# Designing a minibinder against a mycobacterial HAD family hydrolase

The binder covers a mostly helical surface on its target, a HAD family hydrolase from Mycobacterium. One target helix supplies much of this surface, and a second helix and a nearby loop complete it.

Target sequence: MRWDSIIFDFDGVVAVNSQAVAFDVLADAIANFGVTLSRHDMFERYLGWRGEQILDHVERAYGIHIERSVLDPVRAKIHRRLLRDVRKDPTLTALLRLRVQRFICSVNKTHFIENLLGALEIAEYFPRTTIFGEQTDCRFKPHPDIYLACLREHGLDPLRTCAVEDSVAGVRAARAAGLHVYGLVNGLPAHLRSDYAVQLVRAGADRVIDDFQEVAQ

Starting binder, 88 residues: MKSKKELFKLLLENDELFDAFFQAYALSAKEGKEEEAREVLDDALRRLGLDDGEYLKEFMEIIDEYLEENGNNVSQEDFFNWIRKRYG

A model of the two together, with the target as the first chain:
């Protein structure tokens, strides 16, 4: 199948290890409040969640209070660690070299995305106008707002555009925007991939994939 | 004299140095707290074996530059992003 356009999620898709780094840092911050959450716990429960939503749930589940101001140093630390350690799947670069339009739709801040694209040495494939980060007038995933904004701004045909997502919320957002959706599992811990693939299909993923070469088919 | 890329790399590799650096900035933004700011940062540098005085001088100069351009801003995200643009 041939696509005119591909819209990538960023965390866990373009930046294959970014969710693991983010969860480790956030879990360490939560531990200061007496709640221990492993990397497994974070992936199983909170993949696709924003930090604020995770803290809301932790407060309710454990009966504690966590100031939201803790998220600023958490985000700064995640950014520092990712500038050092961010990785991409080797098959991504081959896909980026094909003649297709390429976009990013992410809940992350645009400047974080740009910095990490630089660290991944793929910034040339994503001019600023193709990056759709956090926006004040868009509801977060699973709402389709960010995908619809991208489609509208660039005049993309939803029937000729696919999305690549790694989270239930992200799959739901892309499906609600009318896009064909690949569920990518290569950023997940290996022991969670099978169960999470089922969740991505139930959320509306048209296909679950292990690498980006399957998108070019 | 230490290169800007060397200073940035130290901040990426050492979370406690970054935390002390931001704390020193926050103290420097307050009236009468400059000596305490230098002490916080110097202590972190000493624990890393970087106590030749040159690192402290270089990091304090970065703090002064940030204060001149951005004033008192409590965001670690903004602070780090500015440093990355200049030194990264």
């Amino acid at each position: 199948m041939r696509w005119d356009s591909i819209i990538f999620d960023f965390d866990g898709v373009v930046a294959v290890n970014s969710q693991a780094v983010a969860f480790d840092v956030l879990a360490d911050a939560i531990a200061n409040f007496g709640v221990t959450l492993s990397r497994h716990d974070m992936f199983e429960r909170y993949l696709g969640w924003r930090g604020e939503q995770i803290l809301d749930h932790v407060e309710r589940a454990y009966g504690i209070h966590i100031e939201r101001s803790v998220l600023d140093p958490v985000r700064a630390k995640i950014h520092r660690r990712l500038l050092r350690d961010v990785r991409k799947d080797p098959t991504l670069t081959a896909l980026l070299r094909l003649r297709v339009q390429r976009f990013i739709c992410s809940v992350n801040k645009t400047h974080f995305i740009e910095n990490l694209l630089g660290a991944l040495e793929i910034a040339e494939y994503f001019p600023r106008t193709t990056i759709f980060g956090e926006q004040t007038d868009c509801r977060f995933k699973p709402h389709p707002d960010i995908y619809l904004a991208c489609l509208r701004e660039h005049g993309l045909d939803p029937l000729r555009t696919c999305a690549v997502e790694d989270s239930v919320a992200g799959v739901r957002a892309a499906r609600a925007a009318g896009l064909h959706v690949y569920g990518l599992v290569n950023g997940l811990p290996a022991h969670l991939r099978s169960d999470y693939a089922v969740q991505l299909v139930r959320a509306g993923a048209d296909r679950v994939i292990d690498d980006f070469q399957e998108v070019a088919q | 004299m230490k290169s800007k890329k060397e200073l940035f790399k130290l901040l990426l590799e050492n979370d406690e140095l970054f935390d002390a650096f931001f704390q020193a900035y926050a103290l420097s933004a307050k009236e009468g707290k400059e000596e305490e700011a230098r002490e916080v940062l110097d202590d972190a540098l000493r624990r890393l074996g970087l106590d030749d005085g040159e690192y402290l001088k270089e990091f304090m100069e970065i703090i002064d530059e940030y204060l001149e351009e951005n004033g008192n801003n409590v965001s670690q995200e903004d602070f780090f992003n500015w440093i990355r643009k200049r030194y990264g």

All structures and outcomes here are computed predictions, not laboratory measurements. Each mutant is made from the running best and compared with it.

## Helices 1 and 5 of the binder

After L12I, is the binder predicted to attach better than before?

Result: Yes, it is predicted to attach better. Binder Leu12, in helix 1, lies against target Arg80 and makes a backbone hydrogen bond to target Arg84. Ile12 rests on target Leu83 instead, so its branched shape may suit that hydrophobic neighbour. The change is kept.

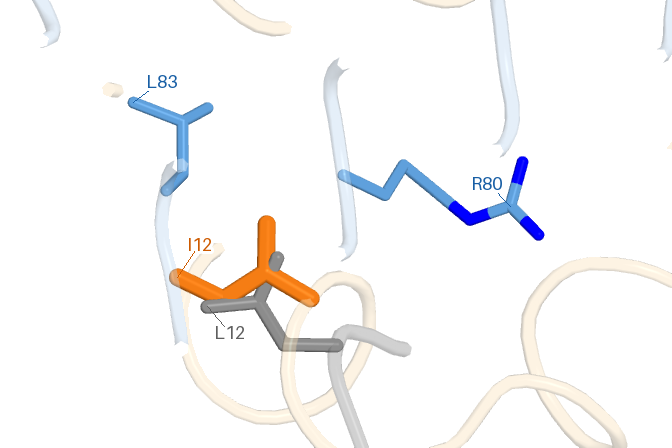
L12I beside target Arg80 and Leu83, with the old side chain gray, the new one orange and target residues blue. These views use one predicted model apiece and draw its polar contacts as dashes; the discussion ignores those that don't recur across predictions.

If the N81I mutant were built, would it beat the running best at binding?

Result: Probably not; they are predicted to be about even. Binder Asn81, in helix 5, only grazes target His79 and His111, while Ile81 settles against target Phe112. This hydrophobic contact brings no clear gain, and Asn81 stays.

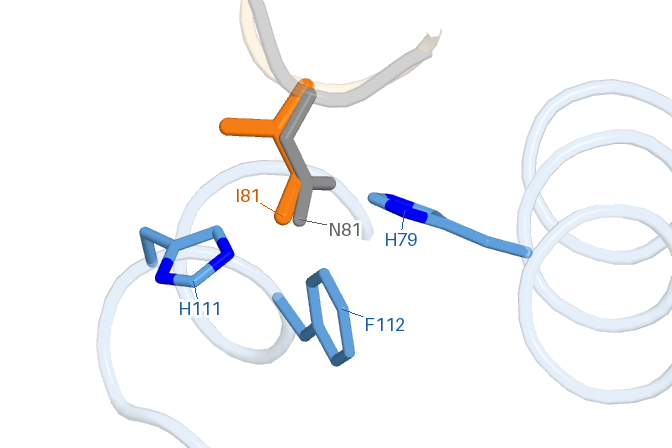
N81I with target His79, His111 and Phe112.

Is Q76F+R84A expected to enhance or reduce affinity?

Result: It is expected to enhance it. In binder helix 5, Phe76 keeps the glutamine's backbone hydrogen bond to target Asp72 and its contact with Pro73, and also leans on Asp72. Binder Ala84 gives up the arginine's hydrogen bond to target Asn115.

Elsewhere, binder Leu11 and Ile12 gain backbone hydrogen bonds to target Arg80, Ile12 meets target Arg84, and binder Asp15 loses its salt bridge to target Arg81. Closer packing may explain the gain, but neither change can be credited alone. Both are kept.

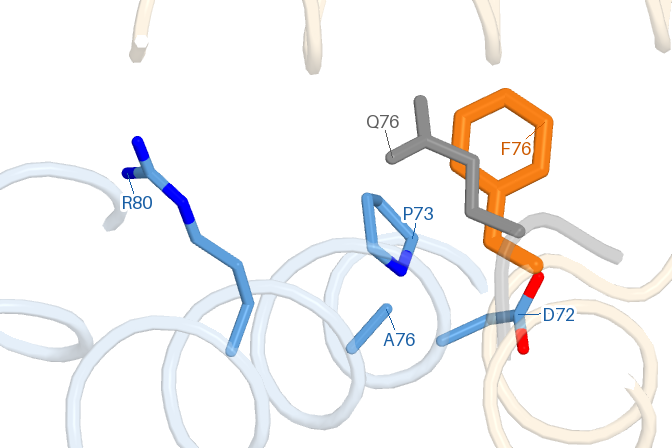
Q76F with target Asp72, Pro73, Ala76 and Arg80.

## Around target Arg80

Does I12E make the modelled binder attach better?

Result: No, it is predicted to attach far less well. Binder Ile12 nestles against target Arg80, Leu83 and Arg84, whereas Glu12 retains only the backbone hydrogen bond to Arg80. Binder Ser75 also loses its hydrogen bond to target Asp72, though binder Glu77 gains contact with target Lys109. Despite the nearby positive charges, this spot seems to need hydrophobic packing. Ile12 stays.

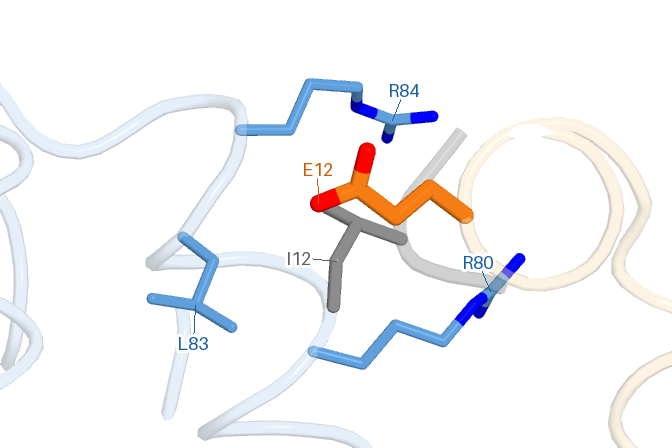
I12E with target Arg80, Leu83 and Arg84.

Would an L11D mutant outdo the running best at binding?

Result: Probably not; it is predicted to fall far short. In binder helix 1, Leu11 and Asp11 make the same backbone hydrogen bond to target Arg80, so the contacts do not explain the drop. A charge here might disturb the binder's own fold. Leu11 stays.

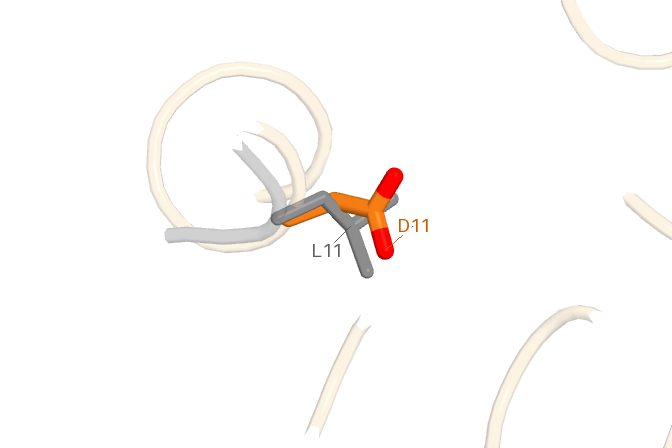
L11D, with no target residue close enough to be drawn.

Should D15W be expected to raise or lower affinity?

Result: It is expected to lower it sharply. Binder Asp15, in helix 2, lies against target Arg80 and forms salt bridges with it and target Arg84. With Trp15, the binder cannot be placed reliably. A bulky, neutral ring probably makes a poor substitute for a small acid between arginines. Asp15 stays.

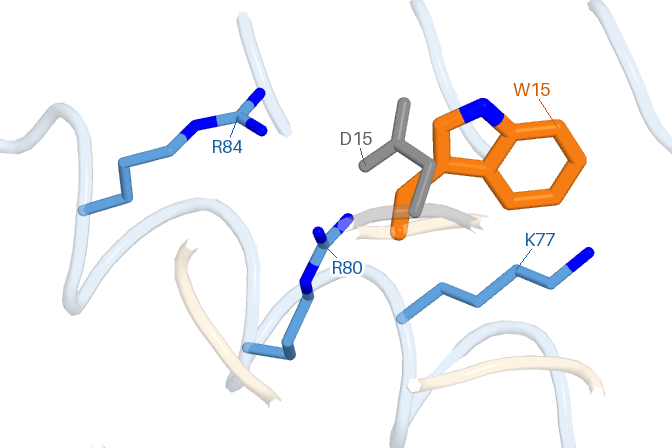
D15W laid onto the earlier design's pose, with target Lys77, Arg80 and Arg84.

With F8Q+E13V+A84G, is attachment predicted to improve?

Result: No, it is predicted to be far weaker. Binder Phe8 rests on target Leu83, a contact Gln8 does not hold. Binder Val13, like the glutamate, only brushes the target, and Gly84 loses the alanine's faint touch on target Asn115. The hydrogen bond from binder Ser75 to target Asp72 also goes. Lost packing and less stable helices could both contribute. All three changes are dropped.

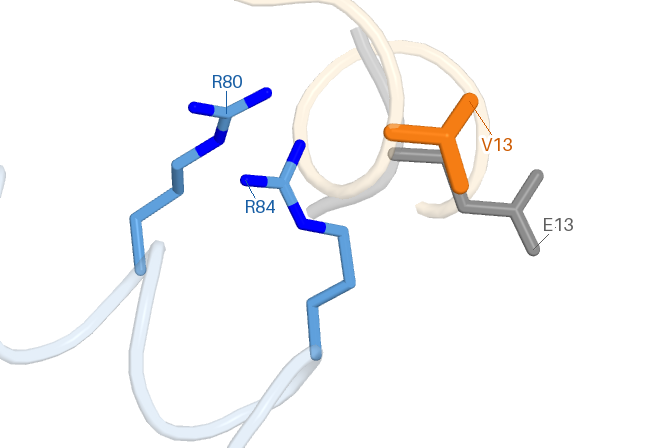
E13V with target Arg80 and Arg84.

## Along the target helix from Asp72 to Arg84

Assuming F18L+S75D were built, would it bind better than the running best?

Result: Probably not; the prediction puts it far behind. Binder Phe18, in helix 2, covers target Ala76, Lys77 and Arg80, and Ser75, in a binder loop, hydrogen-bonds to target Asp72. The mutant has no dependable placement. Leucine may cover too little, or the new aspartate may repel target Asp72. Neither change is kept.

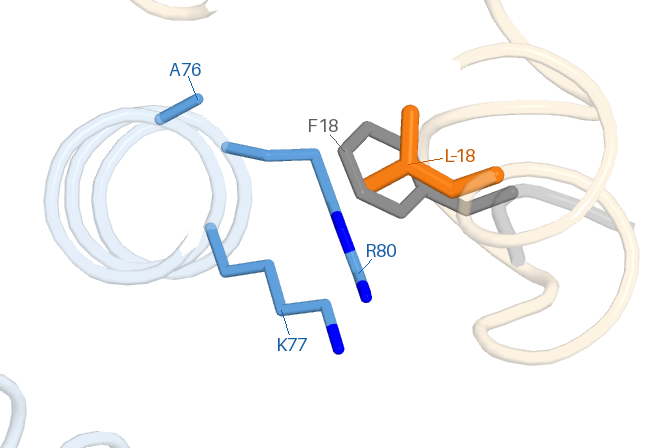
F18L with target Ala76, Lys77 and Arg80.

Is F76Y expected to strengthen or weaken binding?

Result: It is expected to do neither. Binder Tyr76 reproduces the phenylalanine's packing against target Asp72 and Pro73, along with its backbone hydrogen bond. The extra hydroxyl appears to add little, and Phe76 stays.

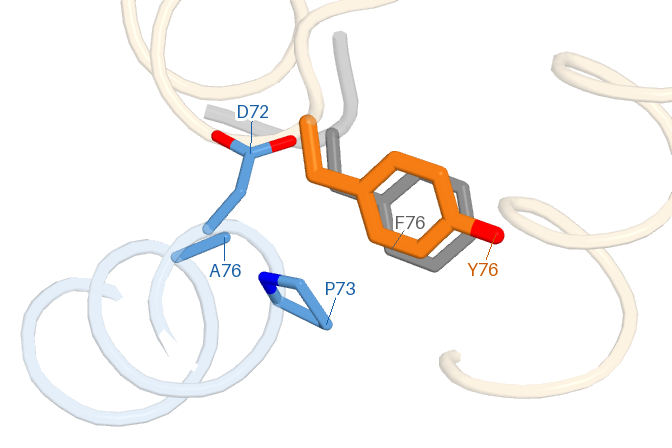
F76Y with target Asp72, Pro73 and Ala76.

After D15Y, is the binder predicted to hold the target more tightly?

Result: No, its predicted hold is far weaker. Tyrosine cannot make the salt bridges that link binder Asp15 to target Arg80 and Arg84, and no clear binding arrangement emerges. As with tryptophan, lost charge, added bulk or both may be responsible. Asp15 stays.

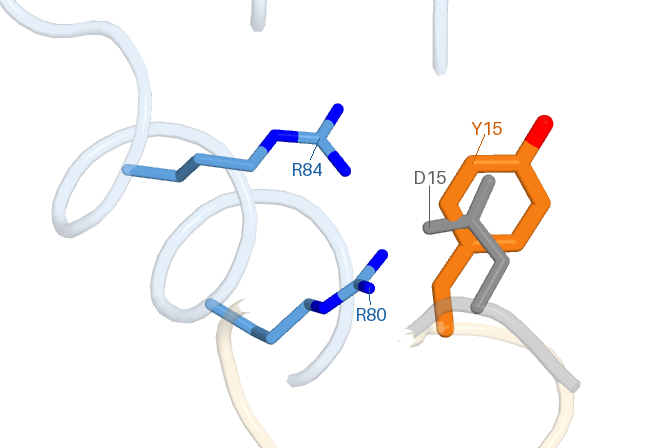
D15Y laid onto the earlier design's pose, with target Arg80 and Arg84.

Would I12F, if built, beat the running best at binding?

Result: Probably not; it is computed to fall far short. Binder Ile12 fits against target Arg80, Leu83 and Arg84, but with Phe12 the binder's position becomes uncertain. Since isoleucine also outperforms leucine and glutamate, shape seems to matter here as well as hydrophobicity. Ile12 stays.

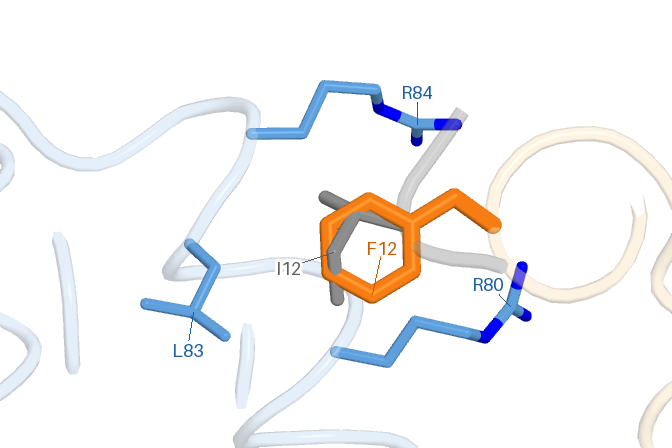
I12F with target Arg80, Leu83 and Arg84.

Is D19G+F80L+A84N expected to increase or decrease affinity?

Result: A large decrease is expected. In the running best, binder Asp19 forms a salt bridge with target Lys77, binder Phe80 sits against target His79, Arg80 and Leu83, and binder Ala84 grazes target Asn115. The mutant cannot be positioned reliably. Losing the charge pair or the ring could be costly, but the effects are not separated. None of the changes is kept.

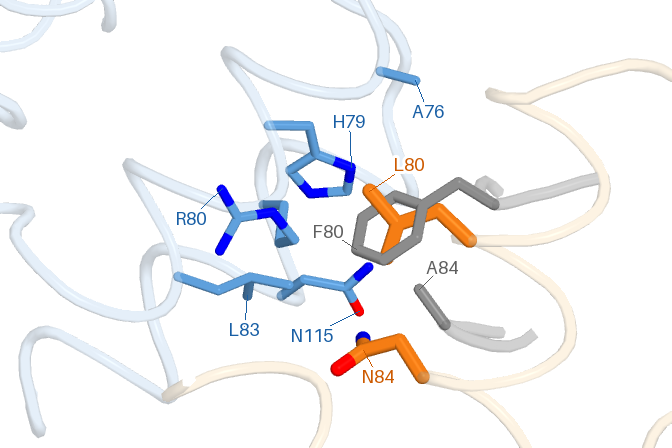
F80L+A84N with target Ala76, His79, Arg80, Leu83 and Asn115.

Does F22L improve the binder's predicted attachment?

Result: Yes, it is predicted to attach better. Binder Phe22, in helix 2, has no lasting contact with the target, and Leu22 only just reaches target Ala76. So faint a contact hardly explains the gain, though the smaller side chain may let its neighbours settle. The change is kept.

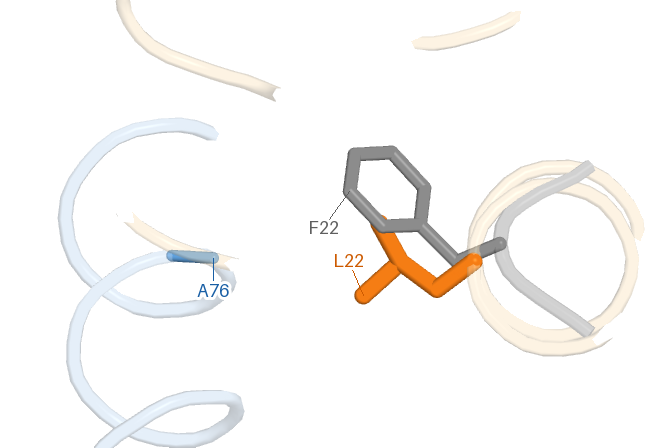
F22L with target Ala76.

## The target's arginines, its Lys109 to Asn115 stretch and the periphery

If D15E+N81I+K85H were built, would it bind better than the running best?

Result: Most likely yes, according to the prediction. Binder Glu15 trades the aspartate's salt bridges to target Arg80 and Arg84 for pairing with target Arg81, while lying along Arg80.

In helix 5, binder Asn81 rests on target His111, whereas Ile81 spreads across target His79, Lys109, His111 and Phe112. Binder Lys85 only skims target Asn115, whereas His85 presses against target His111 and Asn115 and hydrogen-bonds to Glu114. Both new residues make backbone hydrogen bonds to target Asn115. Binder Glu77 and Asp78 gain salt bridges to target Lys109, while binder Asn14 loses its backbone hydrogen bond to target Arg80.

N81I alone makes little difference in an earlier design, so its wider contacts here may depend on other changes. All three are kept.

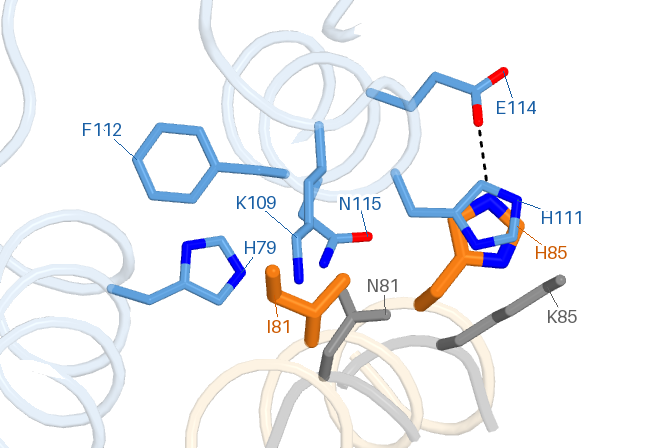
N81I+K85H with target His79, Lys109, His111, Phe112, Glu114 and Asn115.

Is E15Q+F18Y+H85Y expected to enhance or reduce affinity?

Result: It is expected to reduce it. Binder Gln15 hydrogen-bonds to target Arg80 but lacks the glutamate's salt bridge to Arg81. Binder Tyr18 keeps contact with target Arg80 but leaves Ala76 and Lys77. Binder Tyr85 touches target His111 and Glu114 without the histidine's hydrogen bond to Glu114. The salt bridge from binder Asp19 to target Lys77 also disappears. Any of these losses may matter, and the changes are dropped.

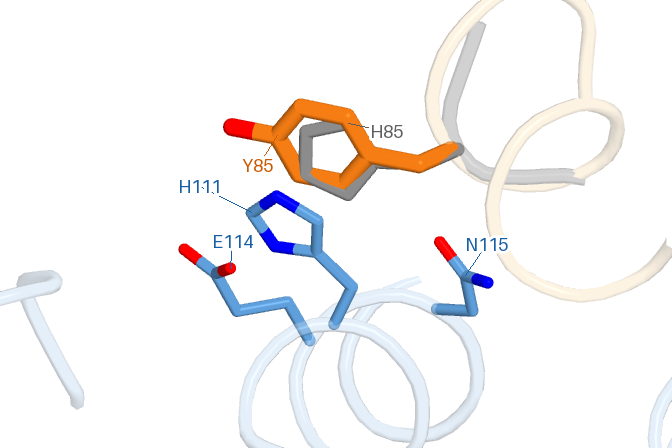
H85Y with target His111, Glu114 and Asn115.

After K57E, is the binder predicted to attach better?

Result: No, predicted attachment is about as before. Neither Lys57 nor Glu57, in binder helix 4, makes persistent contact with the target, which probably explains why reversing the charge matters little. Lys57 stays.

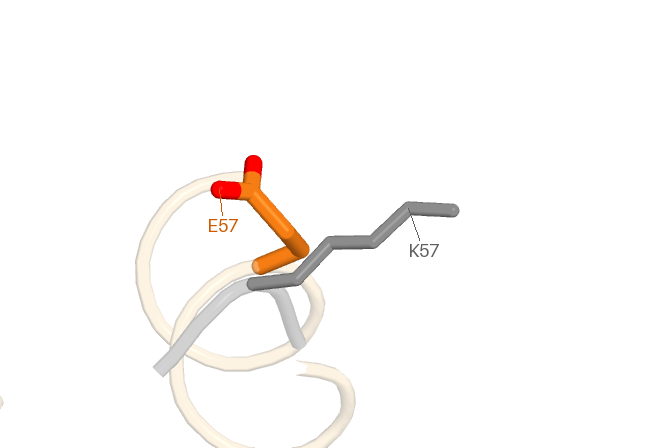
K57E, with no target residue near enough to be drawn.

## The whole interface

The best design overall carries L12I+D15E+F22L+Q76F+N81I+R84A+K85H. It is predicted to bind far better than the starting design, and its interface is modelled with confidence.

Final sequence: MKSKKELFKLLIENEELFDAFLQAYALSAKEGKEEEAREVLDDALRRLGLDDGEYLKEFMEIIDEYLEENGNNVSFEDFFIWIAHRYG

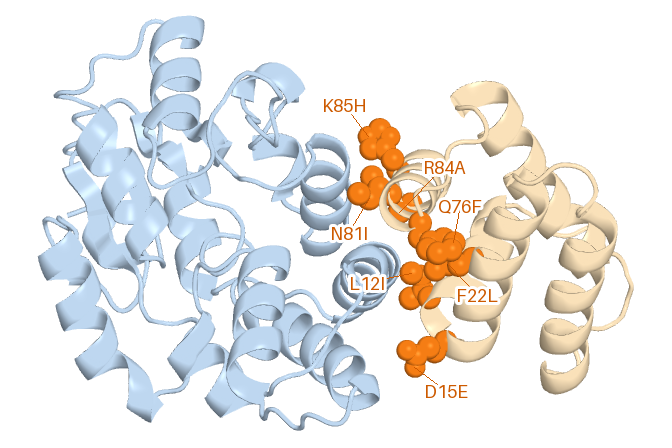
The whole final complex, with the target pale blue, the binder pale orange and side chains that differ from the start as orange spheres.

## What this target wants from a binder

The predictions favor close hydrophobic packing along the target helix from Asp72 to Arg84. Binder Phe8, Ile12, Phe18 and Phe80 supply it around target Arg80 and Leu83, and either phenylalanine or tyrosine serves at binder position 76. Single changes support Ile12, Leu11 and Leu22 in the binder, while the case for its phenylalanines rests on contacts and combined changes.

They also favor acids facing the target's positive charges: aspartate or glutamate at binder position 15 for the arginines, binder Asp19 for target Lys77, and binder Glu77 and Asp78 for target Lys109. Binder Ile81 and His85, favored together with Glu15, extend packing and hydrogen bonding over the target from His111 to Asn115.

The predictions argue against glutamate or phenylalanine at binder position 12, aspartate at 11 and large aromatic rings at 15. Replacing binder Phe8, Phe18 or Phe80 also looks risky, although each is replaced only alongside other changes.